# Side-chain swaps in a minibinder against a putative restriction endonuclease

Target sequence: MSTAQGNMADIVCDYGDFGLTVEVTMQGGQRQYETEGEPVTRHLAKVKRETDKPAYCFFIAPNINEACIAYFYGLHKINISYYGGKSTIVPLPLSIFLKNG

Starting binder: MSKAEAILMLATLALKTFLKLLLSEDPDDDSPASKNARAYKEIGYPIDEIMKIFEAIEKAEKKGNVKIRALDEEEEEQ

Predicted complex (target, then binder):
């Protein structure tokens, strides 16, 4: 149930063999890493733990701060037991739609 | 369509579109999205693995193997 704030991802998808979390934020600024990085990772880890399956995350924001790119890349490469191993979090900038239509 | 389904569709479309940017070779594009794509390439982000995840999602959805849970109160209002 509820714990501290931010205990669940915005959307959790179960595709049978693996899971997917989707996190949507309007935070695109310098504090994006500070406010979203750990919660997004923790929510993904919860899904991996609850389902005992691999899971991935789509992190959606208006633009993606380079600190977040570096942070999530590191989590993809480094096995961290607290987060259930390596974490694959794909940052996706909504600004792609402003450029292309 | 539910709000959750719309967000998932948006996320999938964003991924597909962003993957095209990651594969593009237009160095003069200064848009924020293109700058993000170049940062991904420079750091060595695992594009091949991301493409496999996208393909796995499409395969699962084509077979109807998807269950979506959202933070909205729908799941708590039994």
């Amino acid at each position: 149930m509820s714990t501290a704030q931010g205990n669940m991802a915005d959307i959790v998808c179960d595709y049978g063999d693996f899971g997917l979390t989707v996190e949507v934020t309007m935070q695109g600024g310098q504090r994006q890493y500070e406010t979203e990085g750990e919660p997004v990772t923790r929510h993904l880890a919860k899904v991996k733990r609850e389902t005992d399956k691999p899971a991935y995350c789509f992190f959606i924001a208006p633009n993606i701060n380079e600190a977040c790119i570096a942070y999530f890349y590191g989590l993809h490469k480094i096995n961290i037991s607290y987060y259930g191993g390596k974490s694959t979090i794909v940052p996706l900038p909504l600004s792609i739609f402003l450029k292309n239509g | 369509m539910s709000k959750a389904e719309a967000i998932l569709m948006l996320a999938t479309l964003a991924l597909k579109t962003f993957l095209k940017l990651l594969l593009s070779e237009d160095p003069d594009d200064d848009s924020p999205a293109s700058k993000n794509a170049r940062a991904y390439k420079e750091i060595g982000y695992p594009i091949d693995e991301i493409m496999k995840i996208f393909e796995a999602i499409e395969k699962a959805e084509k077979k109807g193997n998807v269950k979506i849970r959202a933070l909205d109160e729908e799941e708590e209002e039994q």

The target was a putative restriction endonuclease, possibly a single domain, from the thioautotrophic gill symbiont of Bathymodiolus azoricus. The 78-residue binder covered a largely hydrophobic site. Its helix 1 lay against target L92, I96 and F97, helix 2 against target I69 and Y73, and helix 3 against target Y15, F18 and F58. A short binder strand paired with target V12 and D14.

All structures and outcomes here were predicted by computation, and none was checked by experiment. Each step made one or more swaps in the binder and was compared with the baseline, the best design up to that point.

## L15H and D29Q

The predicted effect of L15H with D29Q was negative. In helix 1, histidine kept leucine's contacts with target F58 and L92, but probably suited that oily environment less well. The loop swap removed a marginal contact with target K99, and binder E61 lost its hydrogen bond to target Y15.

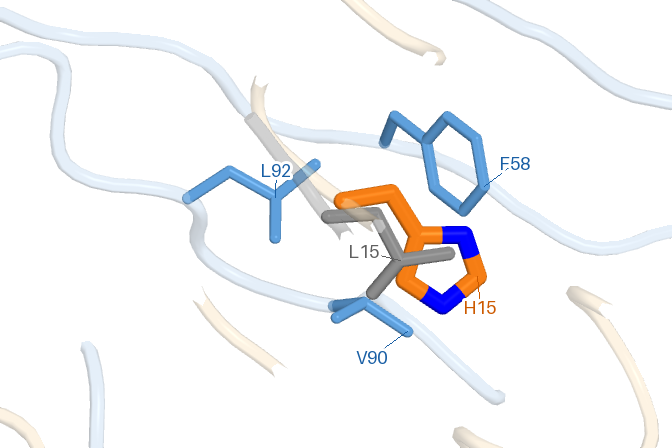
L15H beside target F58, V90 and L92, with the old side chain gray, the new one orange and target residues blue. Throughout, dashed lines are the polar contacts of just the one model drawn; the text goes by what most predictions agree on, which may be fewer bonds.

## L10T and R69A

Together, L10T and R69A had a neutral predicted effect. Threonine only grazed target L94 and F97, which leucine had covered. Alanine lost arginine's packing against target V12 but kept the backbone hydrogen bonding to it, which needs no particular side chain.

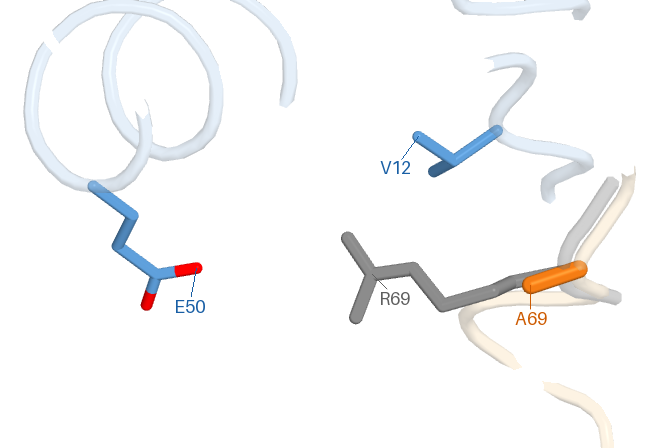
R69A with target V12 and E50.

## A39F

A39F had a positive predicted effect and became the baseline. Alanine in helix 2 had hardly reached target I69, whereas phenylalanine rested against both E66 and I69. The ring probably covered open surface on that target helix, outweighing small losses such as binder A33's hydrogen bond to target S95.

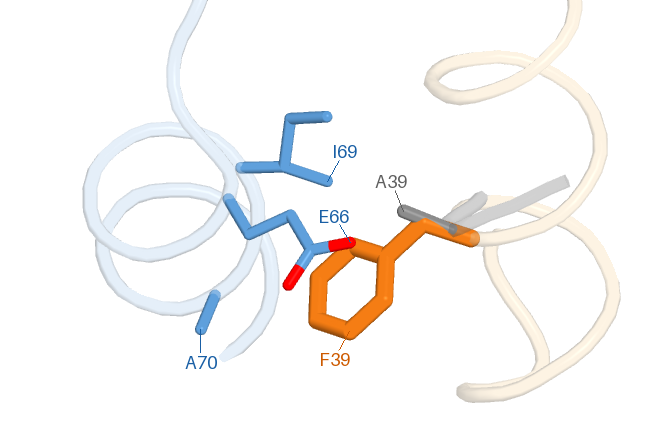
A39F with target E66, I69 and A70.

## A70G

For A70G, the predicted effect was negligible. This strand residue brushed target D10 as alanine and M8, D10 and I11 as glycine, so its methyl group apparently contributed little.

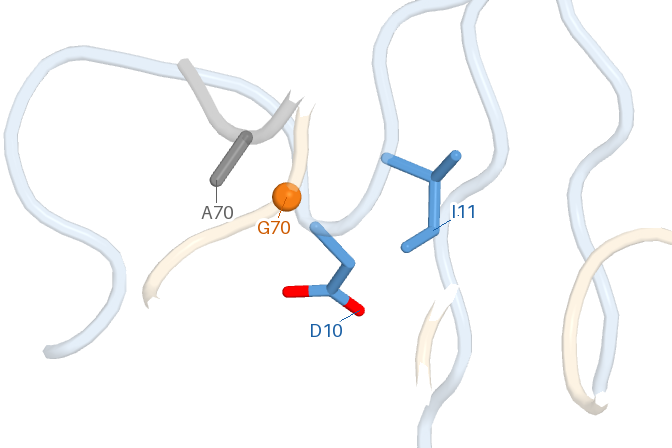
A70G with target D10 and I11.

## L15Q

L15Q was negative in its predicted effect. Glutamine still met target F58 but lost L92, and neighboring helix 1 contacts shifted away from target C13 and F97. As with histidine, a polar group seemed a poor substitute for leucine in this hydrophobic patch.

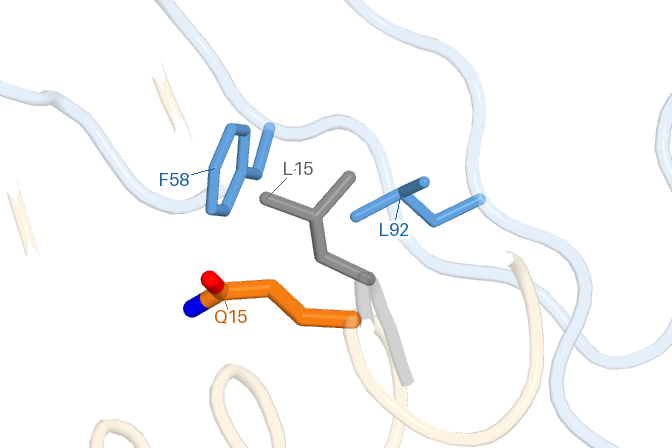
L15Q with target F58 and L92.

## T17N and P46G

The predicted effect of T17N plus P46G was strongly negative. Asparagine made only glancing contact with target I96, where threonine had packed, and glycine gave up proline's contact with target H76. Glycine may also have loosened the loop between binder helices 2 and 3, though either swap could have been responsible.

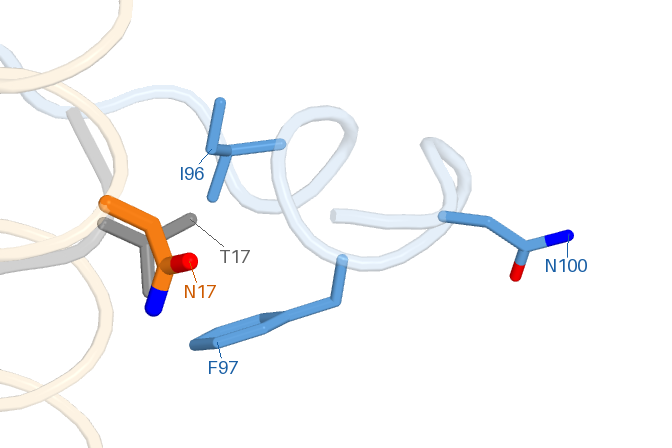
T17N with target I96, F97 and N100.

## V66L

V66L produced essentially no predicted change. The longer loop side chain kept its contact with target Y15 and also reached C13, without evident benefit.

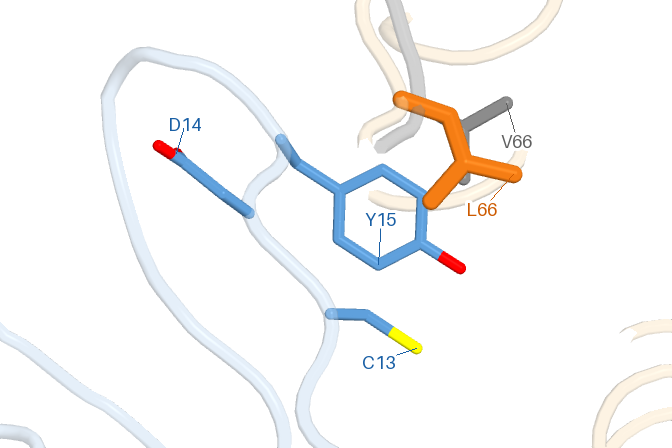
V66L with target C13, D14 and Y15.

## E49K and L71K

Combining E49K and L71K gave a positive predicted effect, and both were carried forward. In helix 3, K49 traded glutamate's hydrogen bond to target H76 for one to T88 and lay along target Y56 and T88. Just past the binder strand, L71 had touched target A9 in the baseline. K71 instead met target M8 and formed a salt bridge and backbone hydrogen bonding with D10. Lysine offers both a greasy stem and a charged tip, which plausibly suited these sites, but the two contributions were not separated.

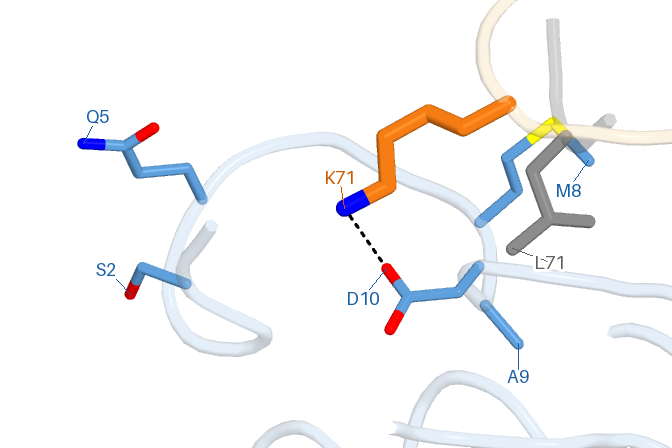
L71K with target S2, Q5, M8, A9 and D10, the old binder superimposed on the new pose.

## N36L

N36L had a strongly negative predicted effect. Asparagine in helix 2 had hydrogen-bonded to the backbone of target I64. Leucine fitted against target I64, I69 and P93 but could not make that bond, probably leaving a backbone polar group covered and without a partner.

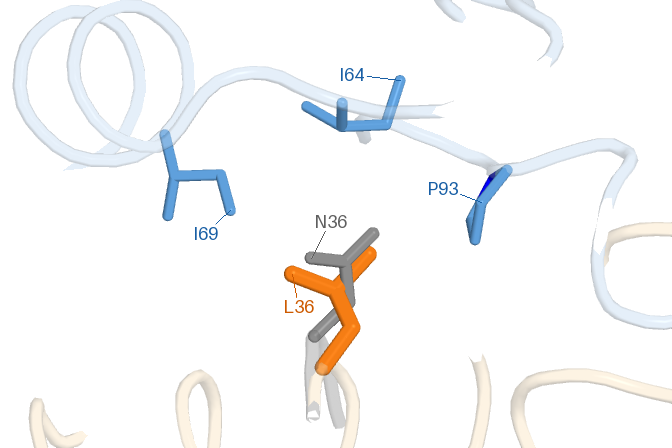
N36L with target I64, I69 and P93.

## K71R

The predicted effect of K71R was neutral. Arginine preserved the salt bridge and backbone pairing with target D10 and added a hydrogen bond to the backbone of target M8. Either positive residue appeared adequate.

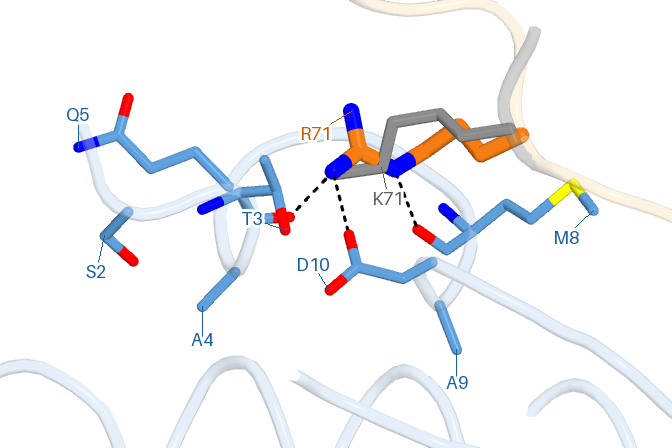
K71R with target S2, T3, A4, Q5, M8, A9 and D10.

## L13Y and A14R

For L13Y with A14R, the predicted effect was large and negative. Both helix 1 positions had touched target F97. Tyrosine lost steady contact, while arginine kept it and hydrogen-bonded to the backbone of target P93. The added bulk or polarity may have disturbed this hydrophobic face.

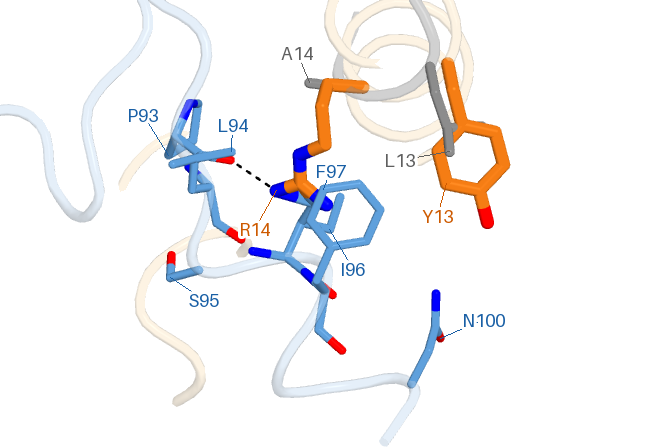
A14R and L13Y with target P93, L94, S95, I96, F97 and N100.

## A56V and I57V

A56V and I57V together were strongly negative in predicted effect. Position 56 touched target F18 before and after. Isoleucine 57 had spanned target Y15, F18, L20 and F58, but valine reached only F18. An underfilled pocket was a plausible cause, although valine's weaker helix preference at both positions could also have mattered.

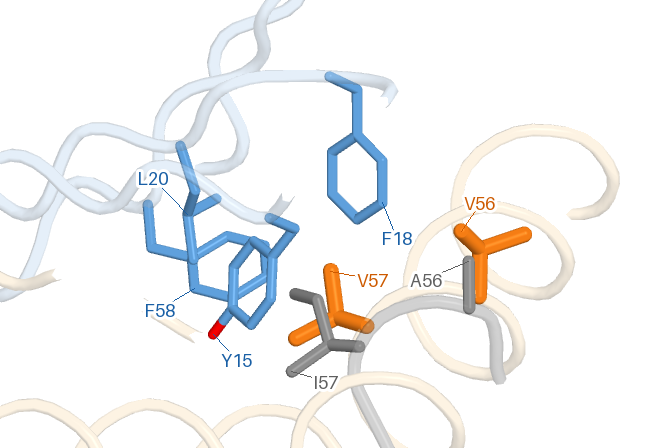
I57V and A56V with target Y15, F18, L20 and F58.

## L13M and F39Y

L13M with F39Y left the prediction about level. Methionine only skimmed target F97, where leucine had sat more closely. Tyrosine kept an aromatic ring against target E66 and I69, though it lost the contact with target A70 that F39 made in this baseline.

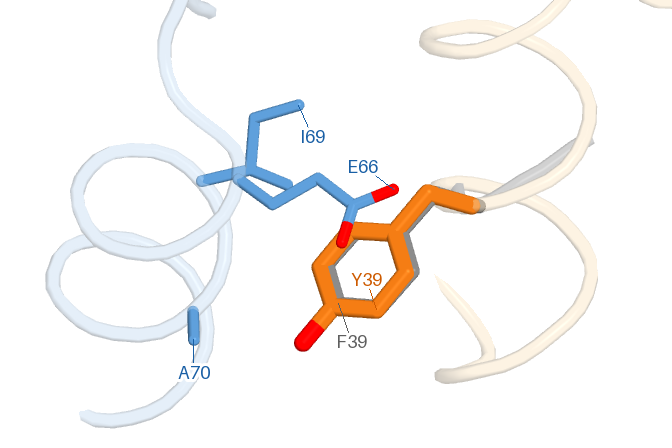
F39Y with target E66, I69 and A70.

## F39L and K49E

Pairing F39L with the reversion K49E had a negative predicted effect. Leucine retained target E66 and I69 but lost A70. Glutamate hydrogen-bonded to target T88 without lysine's packing against Y56 and T88. Since tyrosine had also lost target A70 in a neutral step, that contact alone was an unlikely explanation.

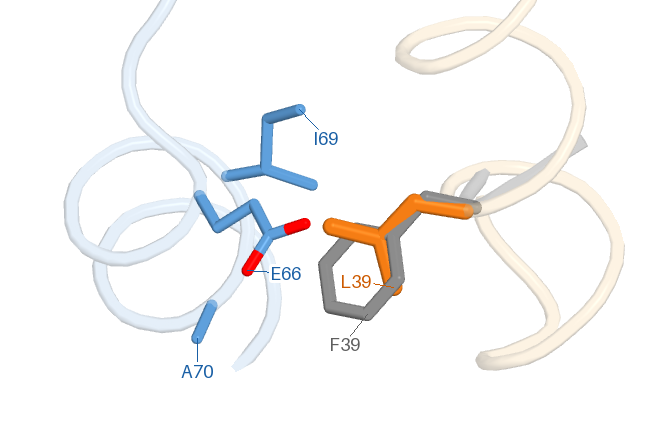
F39L with target E66, I69 and A70.

## L8N and P46A

The predicted effect of L8N and P46A was sharply negative. Asparagine exchanged leucine's nonpolar contact with target C13 for a hydrogen bond to target Y15. Alanine still touched target H76, but nearby binder Y45 lost target F72 and K49 lost target T88, suggesting that the loop had shifted.

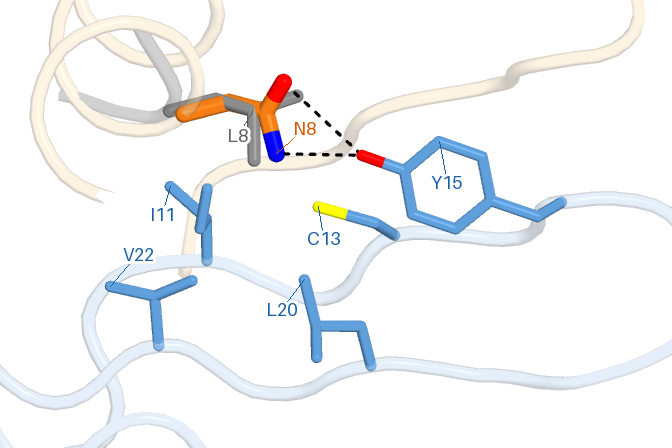
L8N with target I11, C13, Y15, L20 and V22.

## I7N and F39H

I7N plus F39H gave a strongly negative predicted effect. Asparagine stayed against target I11, while histidine kept target I69 but lost E66 and A70. Binder N36 and Y45 also lost target I69. Both swaps put polar groups against a target isoleucine, which was probably unfavorable.

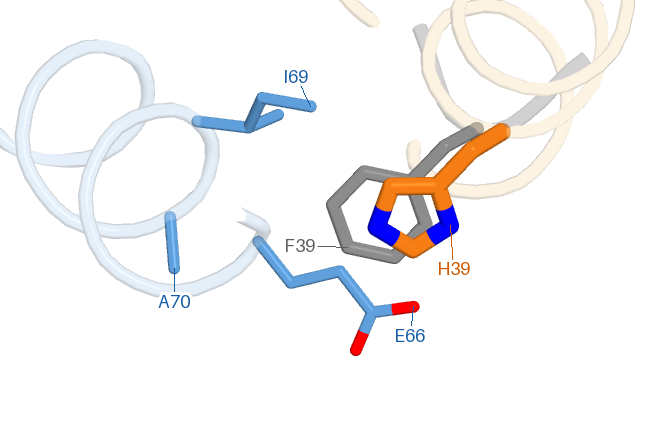
F39H with target E66, I69 and A70.

## I53L and K71P

With I53L and K71P, the predicted effect was negative. Leucine kept target Y56 and F58 and added F18. Proline remained beside target M8 and D10 but, lacking both a charge and a backbone NH, lost the salt bridge and backbone hydrogen bonding with D10. That loss was the likelier cause, though it was not isolated.

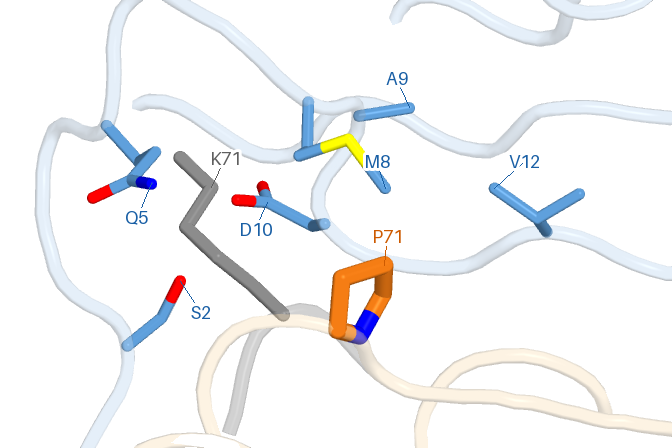
K71P with target S2, Q5, M8, A9, D10 and V12.

## G44I and P46L

G44I with P46L had a severely negative predicted effect. Glycine had lain just within reach of target Y73, and proline against target H76. The variant could not be placed reliably on the target, so its contacts offered no explanation. Glycine and proline often shape tight turns, and replacing them may have distorted this one.

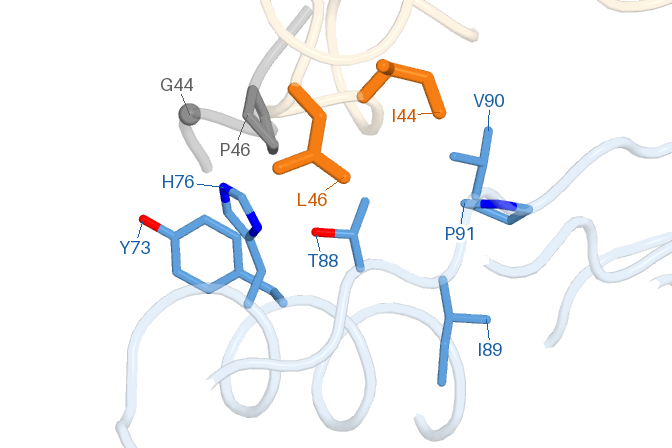
P46L and G44I with target Y73, H76, T88, I89, V90 and P91.

## E73D

E73D made no appreciable predicted difference. Neither acidic side chain in the binder's tail made lasting contact with the target.

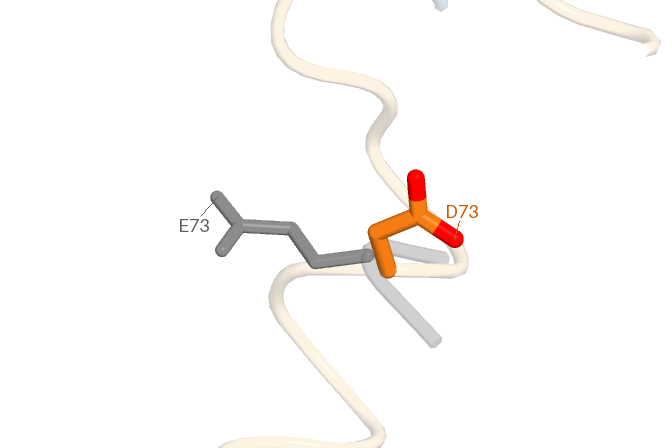
E73D, with no target residue near enough to be drawn.

## The final design

The best design overall carried A39F, E49K and L71K. Its predicted improvement over the start was large, and its interface was modelled with confidence.

Final binder: MSKAEAILMLATLALKTFLKLLLSEDPDDDSPASKNARFYKEIGYPIDKIMKIFEAIEKAEKKGNVKIRAKDEEEEEQ

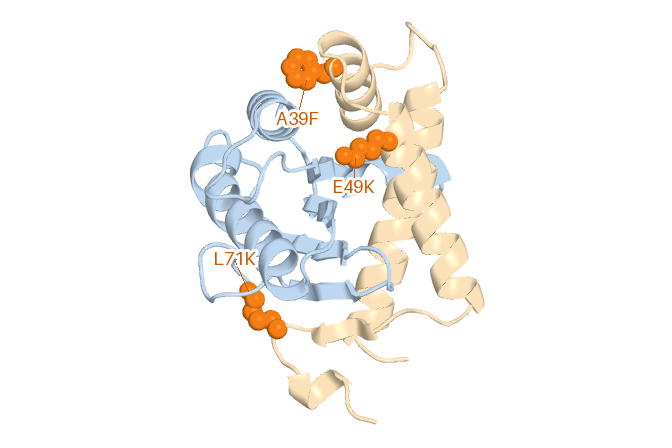
The final complex, with the target pale blue, the binder pale orange and side chains that differ from the start as orange spheres.

## What the predictions favor

The predictions favored a broad hydrophobic interface with a few well-placed polar bonds. The clearest evidence came from single swaps: leucine at binder 15 against target F58 and L92, asparagine at 36 bonding to the target I64 backbone, and phenylalanine at 39 over target E66 and I69. Binder Y40 and Y45 hydrogen-bonded to the backbone of target P91 and I89, respectively, but were never varied.

Paired swaps gave less certain support for hydrophobic residues at binder 7 and 8, alanine at 14, threonine at 17, isoleucine at 57 and lysine at 49. A positive residue at 71, facing target D10 with its backbone free to pair, also appeared favorable. The G44 and P46 loop seemed best left intact, since every step replacing P46 was strongly negative, although always alongside another swap. Binder 10, 66, 69, 70 and 73 tolerated the changes tried.

The main things to avoid were polar groups on the hydrophobic patches, bulky additions beside target F97 and the loss of hydrogen bonds to the target backbone. Extra contacts alone did not ensure stronger predicted binding.